# Mutating a minibinder against a DUF4258 protein

The target is a DUF4258 domain-containing protein from Salinibacter ruber.

Target sequence: MTSVPYPDNIAYTAHAVQQMDQRGIAKNVVEKALANGEVIEEYETDEEARYLVHWNEEIQQYTRHIHVVAADQAHGRTVVITAYDPRSQADRWSNDFRTRVD

Starting binder: NILNAKGPSKKTRKKIRKILKKILKILKKIKKADPGNEKLKEIVFYAEGAALAGIEFLEDIMDAAEEILEVAPDNKKIQKLAKKIIKLLNQ

Folding the sequences together gives this model.
């Protein structure tokens, strides 16, 4: 899959809110990422689908990157598990932050 | 100690990925051991997401394991399993 299945029905775990606050990542940034971003990894689970979303946007003179870990929940709901700026882990990602460095 | 690895080598990243797979299996067992405990389900859900996302969330998984100990204090199976996660993260 290349797009988030349910980008308009978003819930957050308590831990996601805490981590986003610590990282300075606003909910509206995460919601733009879910609405406009690309699913770059899908995780095998026995339950709901879980995946990693990449989003970037140009902000004046630089590109902002965001990664969102999310799950599909019952009733067409997207649950945000966590979000982070992949530049904090630049040595683990390609220059466009879409591919893990093995 | 894998918790202190900053910019880890390819060899260390492979070791950490193996540990994360073990943690995911343990989290599945914890979830099944007390299915009516809604606080536990939320913590396990978060820990699973952190483990799937990768090695940069090891401290988050440690915190979740400690929280599991607090929310299921009388469940001996869950206590043993959560301590195993903590032990794996400290090796």
């Amino acid at each position: 899959m290349t797009s988030v299945p349910y980008p308009d029905n978003i819930a957050y775990t308590a831990h996601a809110v805490q981590q986003m606050d610590q990282r300075g990542i606003a909910k509206n940034v995460v919601e733009k990422a879910l609405a406009n971003g690309e699913v770059i990894e899908e995780y095998e689970t026995d339950e709901e689908a879980r995946y990693l979303v990449h989003w970037n946007e140009e902000i004046q003179q630089y590109t902002r990157h965001i990664h969102v870990v999310a799950a599909d929940q019952a009733h067409g709901r997207t649950v945000v598990i966590t979000a982070y700026d992949p530049r904090s882990q630049a040595d683990r990602w390609s220059n466009d932050f879409r591919t893990r460095v093995d | 100690n894998i918790l202190n690895a900053k910019g880890p080598s390819k060899k260390t990243r492979k070791k950490i990925r193996k540990i994360l797979k073990k943690i995911l299996k343990i989290l599945k067992k914890i979830k099944k051991a007390d299915p009516g405990n809604e606080k536990l389900k939320e913590i396990v859900f978060y820990a699973e997401g952190a483990a799937l996302a990768g090695i940069e969330f090891l401290e988050d998984i440690m915190d979740a394991a400690e929280e599991i100990l607090e929310v299921a204090p009388d469940n001996k199976k869950i206590q043993k399993l959560a301590k195993k996660i903590i032990k794996l993260l400290n090796q």

All structures and binding changes described here are a computational model's predictions, not experimental observations.

## Round 1

Problem: What happens on mutating binder Ile43 to Val, Gly49 to Ser and Glu56 to Gln?

Solution: The calculation favors the trio, and this design becomes the parent. In helix 2, Ser49 adds a hydrogen bond to target Arg50, while Val43 eases off target His15. Loop residue Gln56 gains hydrogen bonds to target Tyr84 and Arg100. The new bonds plausibly help, though no mutation is tested alone.

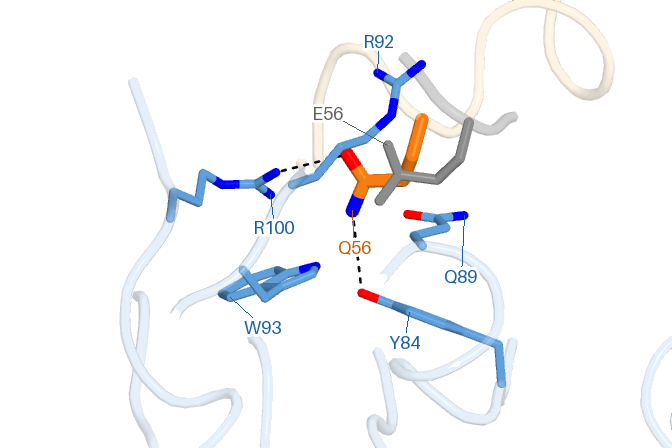
Glu56 (gray) to Gln (orange), with target Tyr84, Gln89 and Arg100 in blue. Throughout, dashed lines are the polar contacts of just the one model drawn; the text follows the consensus of the predictions, so the two can differ.

## Round 2

Problem: How does the binder respond to Asn4 to Ser, Pro8 to Leu and Lys39 to Glu?

Solution: It performs about the same in silico, so the parent stays. Before and after, positions 4 and 39 lack lasting target contacts and position 8 only grazes target Arg92.

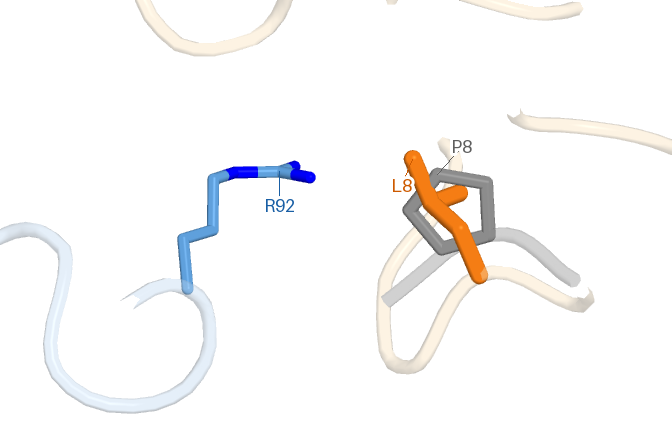
Pro8 to Leu, with target Arg92.

## Round 3

Problem: What follows from binder mutations Arg17 to Tyr, Tyr46 to Asn and Phe57 to Ile?

Solution: They are strongly disfavored by the calculation and discarded. No reliable binding arrangement emerges. In the parent, Arg17 pairs with target Asp102, Tyr46 rests on target His15, Gln19 and Ile81, and Phe57 covers target Val69, Thr82 and Tyr84. Losing both rings probably removes important packing.

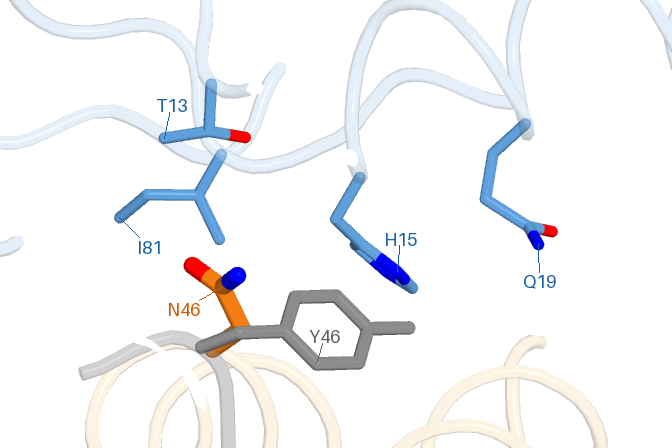
Tyr46 to Asn, with target His15, Gln19 and Ile81.

## Round 4

Problem: Where do Arg17 to Asn, Ala53 to Met and Gln56 to Tyr leave the binder?

Solution: Predicted stability is about unchanged, and the parent is retained. Met53 reaches target Leu52 and Val69, but Asn17 loses the salt bridge to target Asp102. Tyr56 exchanges hydrogen bonds with target Tyr84 and Arg100 for a backbone bond to target Arg92. Gains and losses may cancel.

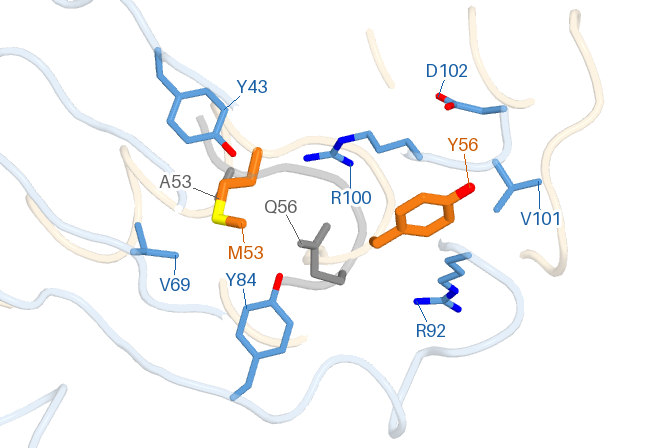
Gln56 to Tyr and Ala53 to Met, with target Tyr43, Val69, Tyr84 and Arg92.

## Round 5

Problem: In binder helix 2, what comes of Ala50 to Ile and Ala51 to Val?

Solution: The pair is predicted to stabilize the complex greatly and is carried forward. Neither alanine has a steady target contact; afterward Ile50 merely brushes target Ile81 and Thr82, and Val51 still has none. The contacts do not explain so large a gain, though better packing within the binder might.

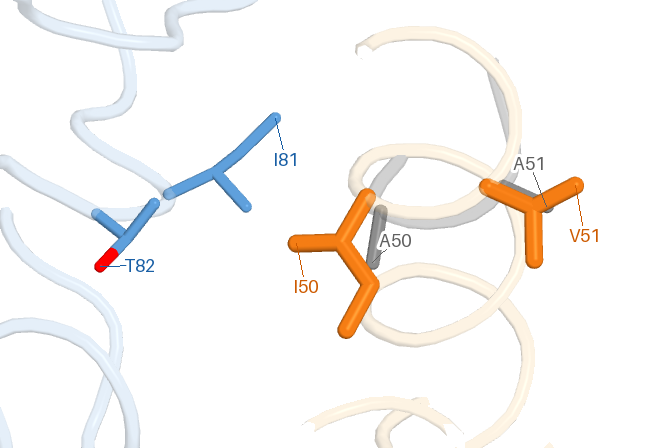
Ala50 to Ile and Ala51 to Val, with target Ile81 and Thr82.

## Round 6

Problem: In the same helix, how do Phe45 to Ile and Tyr46 to Glu fare?

Solution: They underperform badly in silico and are dropped. The model cannot place this binder confidently. Both parent rings lie against target Ile81, a nonpolar surface that a smaller isoleucine and a charged glutamate may cover poorly.

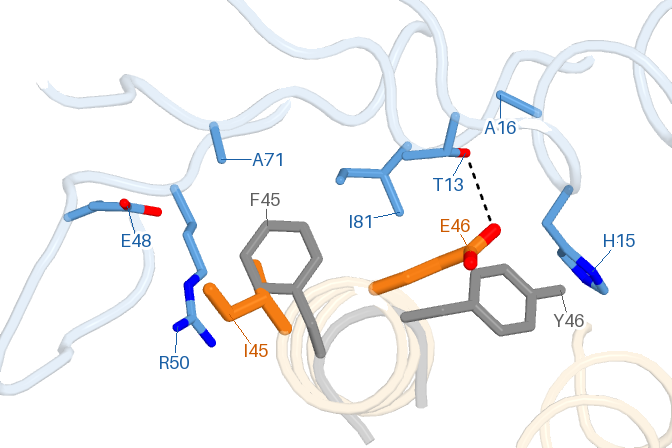
Tyr46 to Glu and Phe45 to Ile, with target His15, Arg50 and Ile81.

## Round 7

Problem: What if the binder takes Arg17 to Gly, Ile50 to Val and Phe57 to Ala?

Solution: Strong destabilization is predicted, so the parent stands. All three positions lose touch with the target. Arg17 and Ile50 have only marginal contacts to lose, making Phe57's packing on target Val69, Thr82 and Tyr84 the likeliest cost, although glycine may also weaken helix 1.

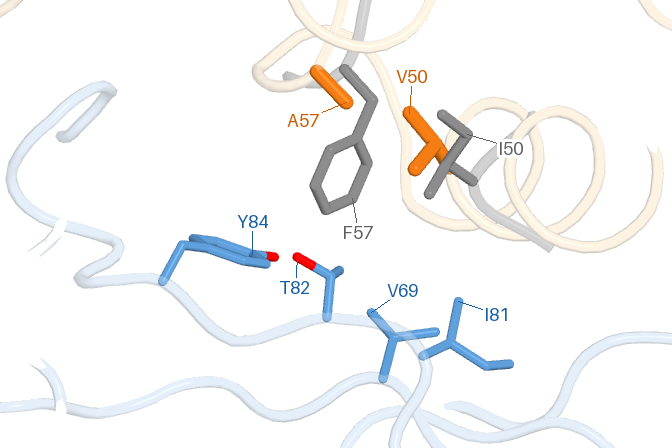
Phe57 to Ala and Ile50 to Val, with target Val69, Ile81, Thr82 and Tyr84.

## Round 8

Problem: What is the effect of binder Lys28 to Met with Tyr46 to Asn?

Solution: The calculation heavily disfavors the pair, and neither is kept. Met28 cannot maintain lysine's salt bridge to target Asp46. Asn46 touches target Thr13 and Ile81 but loses target His15 and the hydrogen bond to target Gln19, suggesting that polarity cannot replace tyrosine's reach.

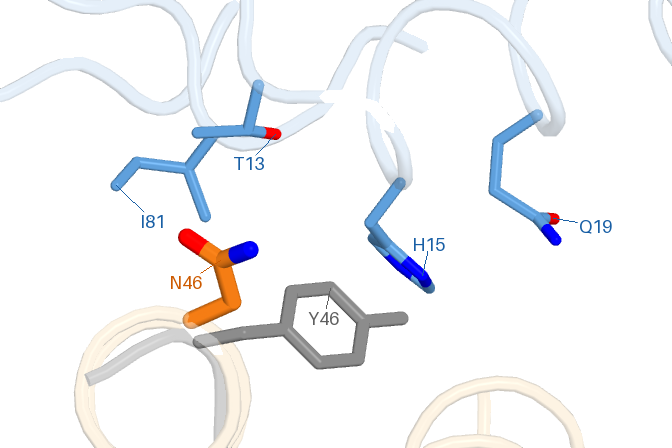
Tyr46 to Asn, with target Thr13, His15, Gln19 and Ile81.

## Round 9

Problem: How does a binder with Lys10 to Asn and Ser49 to Trp compare?

Solution: It falls far below the parent in silico and is set aside. No trustworthy complex is modelled. In the parent, Lys10 hardly reaches target Asp102, whereas Ser49 sits against target Arg50 and Ile81, where an indole probably has no room.

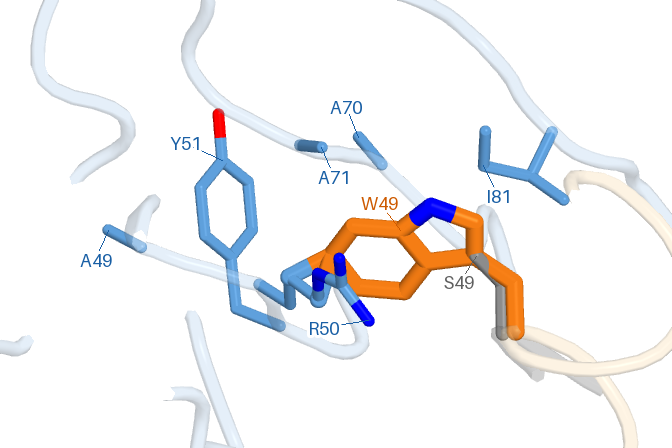
Ser49 to Trp, with target Arg50, Ala71 and Ile81.

## Round 10

Problem: What do binder mutations Glu42 to Asp, Leu52 to Tyr and Ile55 to Asp do?

Solution: They are predicted to destabilize the complex severely, leaving the parent in place. Asp42 still skims target Ala14, Tyr52 adds contact with target Thr45, and Asp55 gains a salt bridge to target Arg100. However, binder Tyr46 loses target Gln19, and binder Gly7 loses its backbone bond to target Asp91. These indirect losses may outweigh the additions.

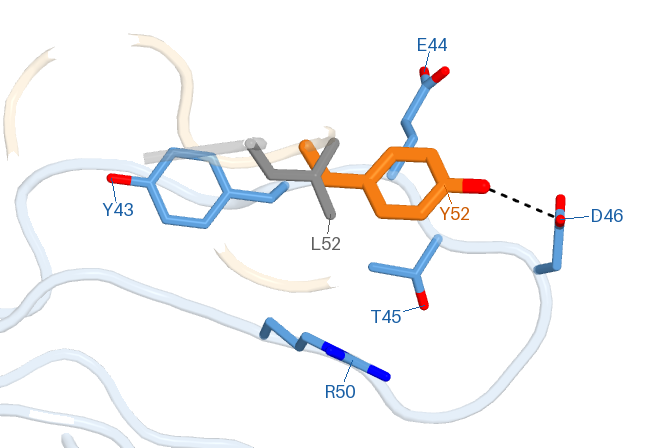
Leu52 to Tyr, with target Tyr43, Thr45 and Arg50.

## Round 11

Problem: Which way do Ala5 to Leu, Arg17 to Glu and Ala53 to Ser move the binder?

Solution: It underperforms in silico and is not adopted. Positions 5 and 17 lose faint contacts, while Ser53 preserves packing on target Tyr43 and the backbone bond to target Arg100. The contacts offer no clear explanation.

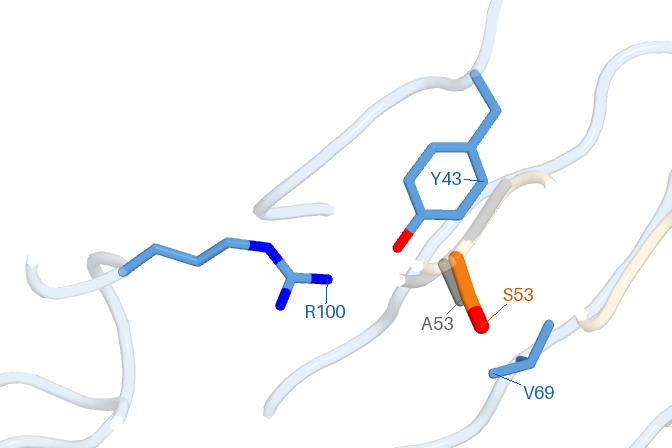
Ala53 to Ser, with target Tyr43, Val69 and Arg100.

## Round 12

Problem: What results when binder Glu48 to Asp accompanies Asn4 to Ser and Pro8 to Leu?

Solution: The combination is favored by the calculation and becomes the parent. Asp48, in helix 2, keeps the salt bridge to target Arg50 and remains near the like-charged target Glu47, while binder Leu52 gains packing on that arginine. The other two mutations alter no contacts and belong to round 2's neutral set, which tentatively points to the shorter acid.

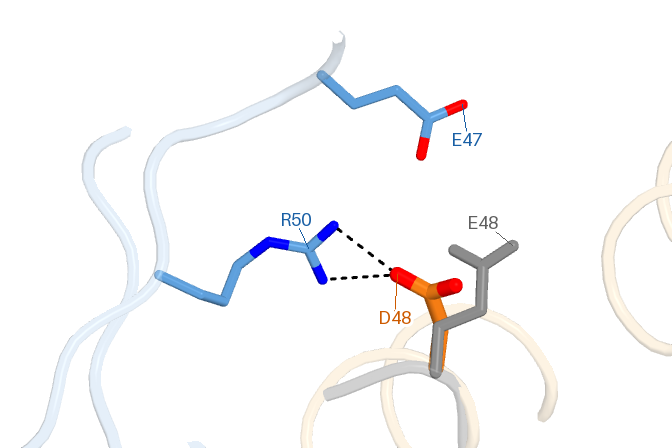
Glu48 to Asp, with target Glu47 and Arg50.

## Round 13

Problem: What about Tyr46 to Lys, Ser49 to Gly and Leu52 to Val in binder helix 2?

Solution: The calculation strongly disfavors them, so the parent remains. The binder's placement becomes uncertain. The mutations remove the side chains that hydrogen-bond to target Gln19 and Arg50 and shorten one resting on target Tyr43, probably weakening much of the helix's grip.

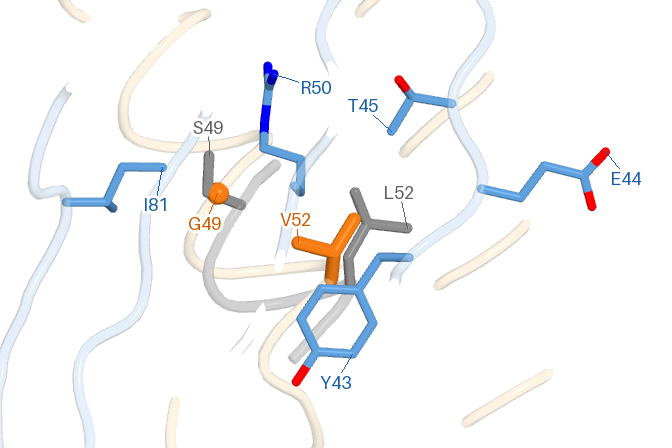
Leu52 to Val and Ser49 to Gly, with target Tyr43, Arg50 and Ile81.

## Round 14

Problem: How do binder mutations Arg13 to Leu, Phe57 to Val and Glu67 to Ile play out?

Solution: A large loss of stability is predicted, and they are discarded. The binder shifts on the target. Leu13 and Ile67 forfeit hydrogen bonds to the target's Asp102 backbone and His15, respectively, and Val57 retains only target Tyr84 of the ring's three partners. Each loss could contribute.

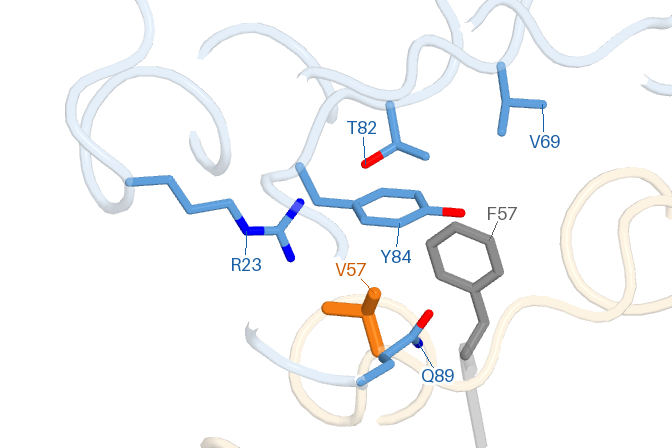
Phe57 to Val, with target Val69, Thr82 and Tyr84.

## Round 15

Problem: What should we expect from binder Lys31 to His, Asp48 to Tyr and Ala53 to Tyr?

Solution: This variant greatly underperforms in silico and is dropped. It has no dependable modelled position. The charges that pair with target Glu47 and Arg50 are gone, and a rigid ring at 53 may fit less easily than round 4's flexible methionine.

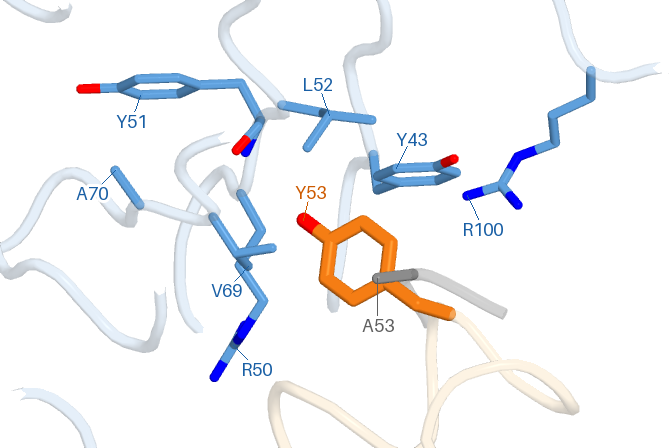
Ala53 to Tyr, with target Tyr43, Val69 and Arg100.

## Round 16

Problem: What happens with binder Ala5 to Ser plus two reversions, Ser49 to Gly and Gln56 to Glu?

Solution: The set is sharply disfavored by the calculation, and the parent holds. Position 5 stays out of contact, and Gly49 loses the hydrogen bond to target Arg50. Glu56 gains a salt bridge to target Arg100 and a bond to target Trp93 but releases target Tyr84. As in round 1, the serine and glutamine combination seems the better fit.

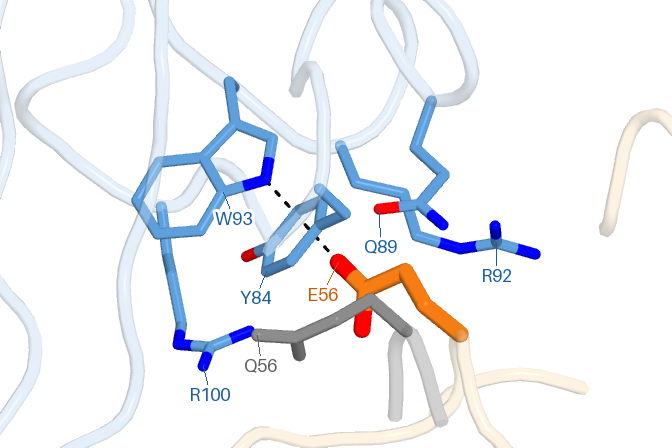
Gln56 to Glu, with target Tyr84, Trp93 and Arg100.

## Round 17

Problem: How does the binder fare with Val43 to Tyr and Tyr46 to Trp?

Solution: The pair is predicted to destabilize the complex greatly and is not kept. Both rings lean on target His15, and Trp46 bonds to the backbone of target Ile81. Yet position 46 loses target Gln19, and binder Leu52 leaves target Arg50, suggesting that extra aromatic surface cannot replace those contacts.

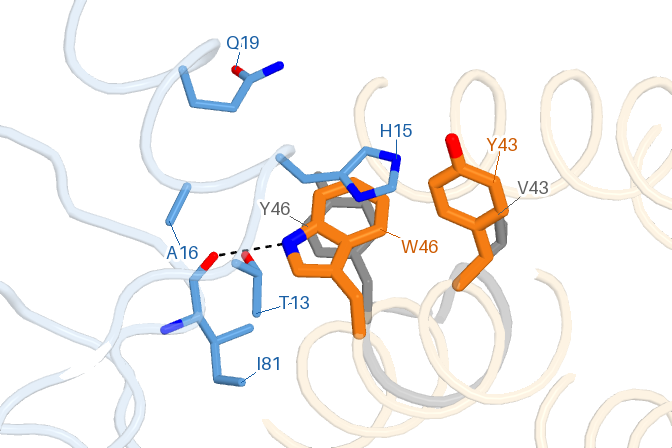
Tyr46 to Trp and Val43 to Tyr, with target His15, Gln19 and Ile81.

## What this target wants

The best design comes from round 12 and far outperforms the start in silico. It carries Ser4, Leu8, Val43, Asp48, Ser49, Ile50, Val51 and Gln56.

Final binder: NILSAKGLSKKTRKKIRKILKKILKILKKIKKADPGNEKLKEVVFYADSIVLAGIQFLEDIMDAAEEILEVAPDNKKIQKLAKKIIKLLNQ

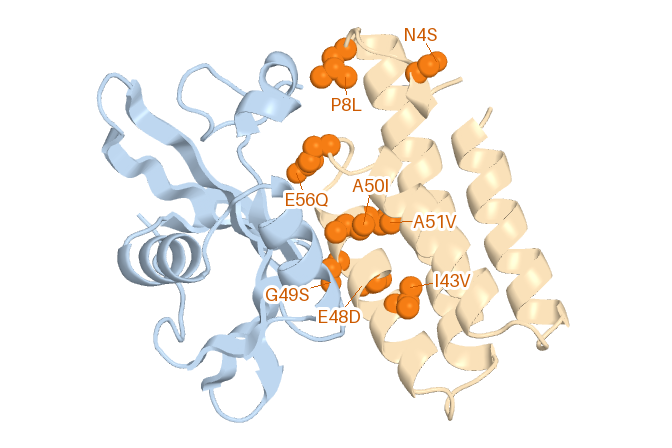
The final complex, with the target pale blue, the binder pale orange and mutated side chains as orange spheres.

The predictions favor an interface built on binder helix 2 and the following loop. Three binder rings supply packing: Phe45 on target Ile81, Tyr46 on target His15, Gln19 and Ile81, and Phe57 on target Val69, Thr82 and Tyr84. Binder Leu52 and Ala53 cover target Tyr43, and larger aliphatic residues at binder positions 50 and 51 are favored together.

The preferred polar residues are a short acid at 48 and a small hydroxyl at 49 for target Arg50, and an amide at 56 for target Tyr84 and Arg100. Around them, binder Arg13, Lys31, Asp60 and Glu67 engage target Asp102, Glu47, Arg23 and His15, respectively.

Although grouped mutations leave individual effects uncertain, the predictions argue against replacing binder Tyr46, shrinking Phe57, putting glycine or tryptophan at 49, or adding a salt bridge at the expense of existing hydrogen bonds.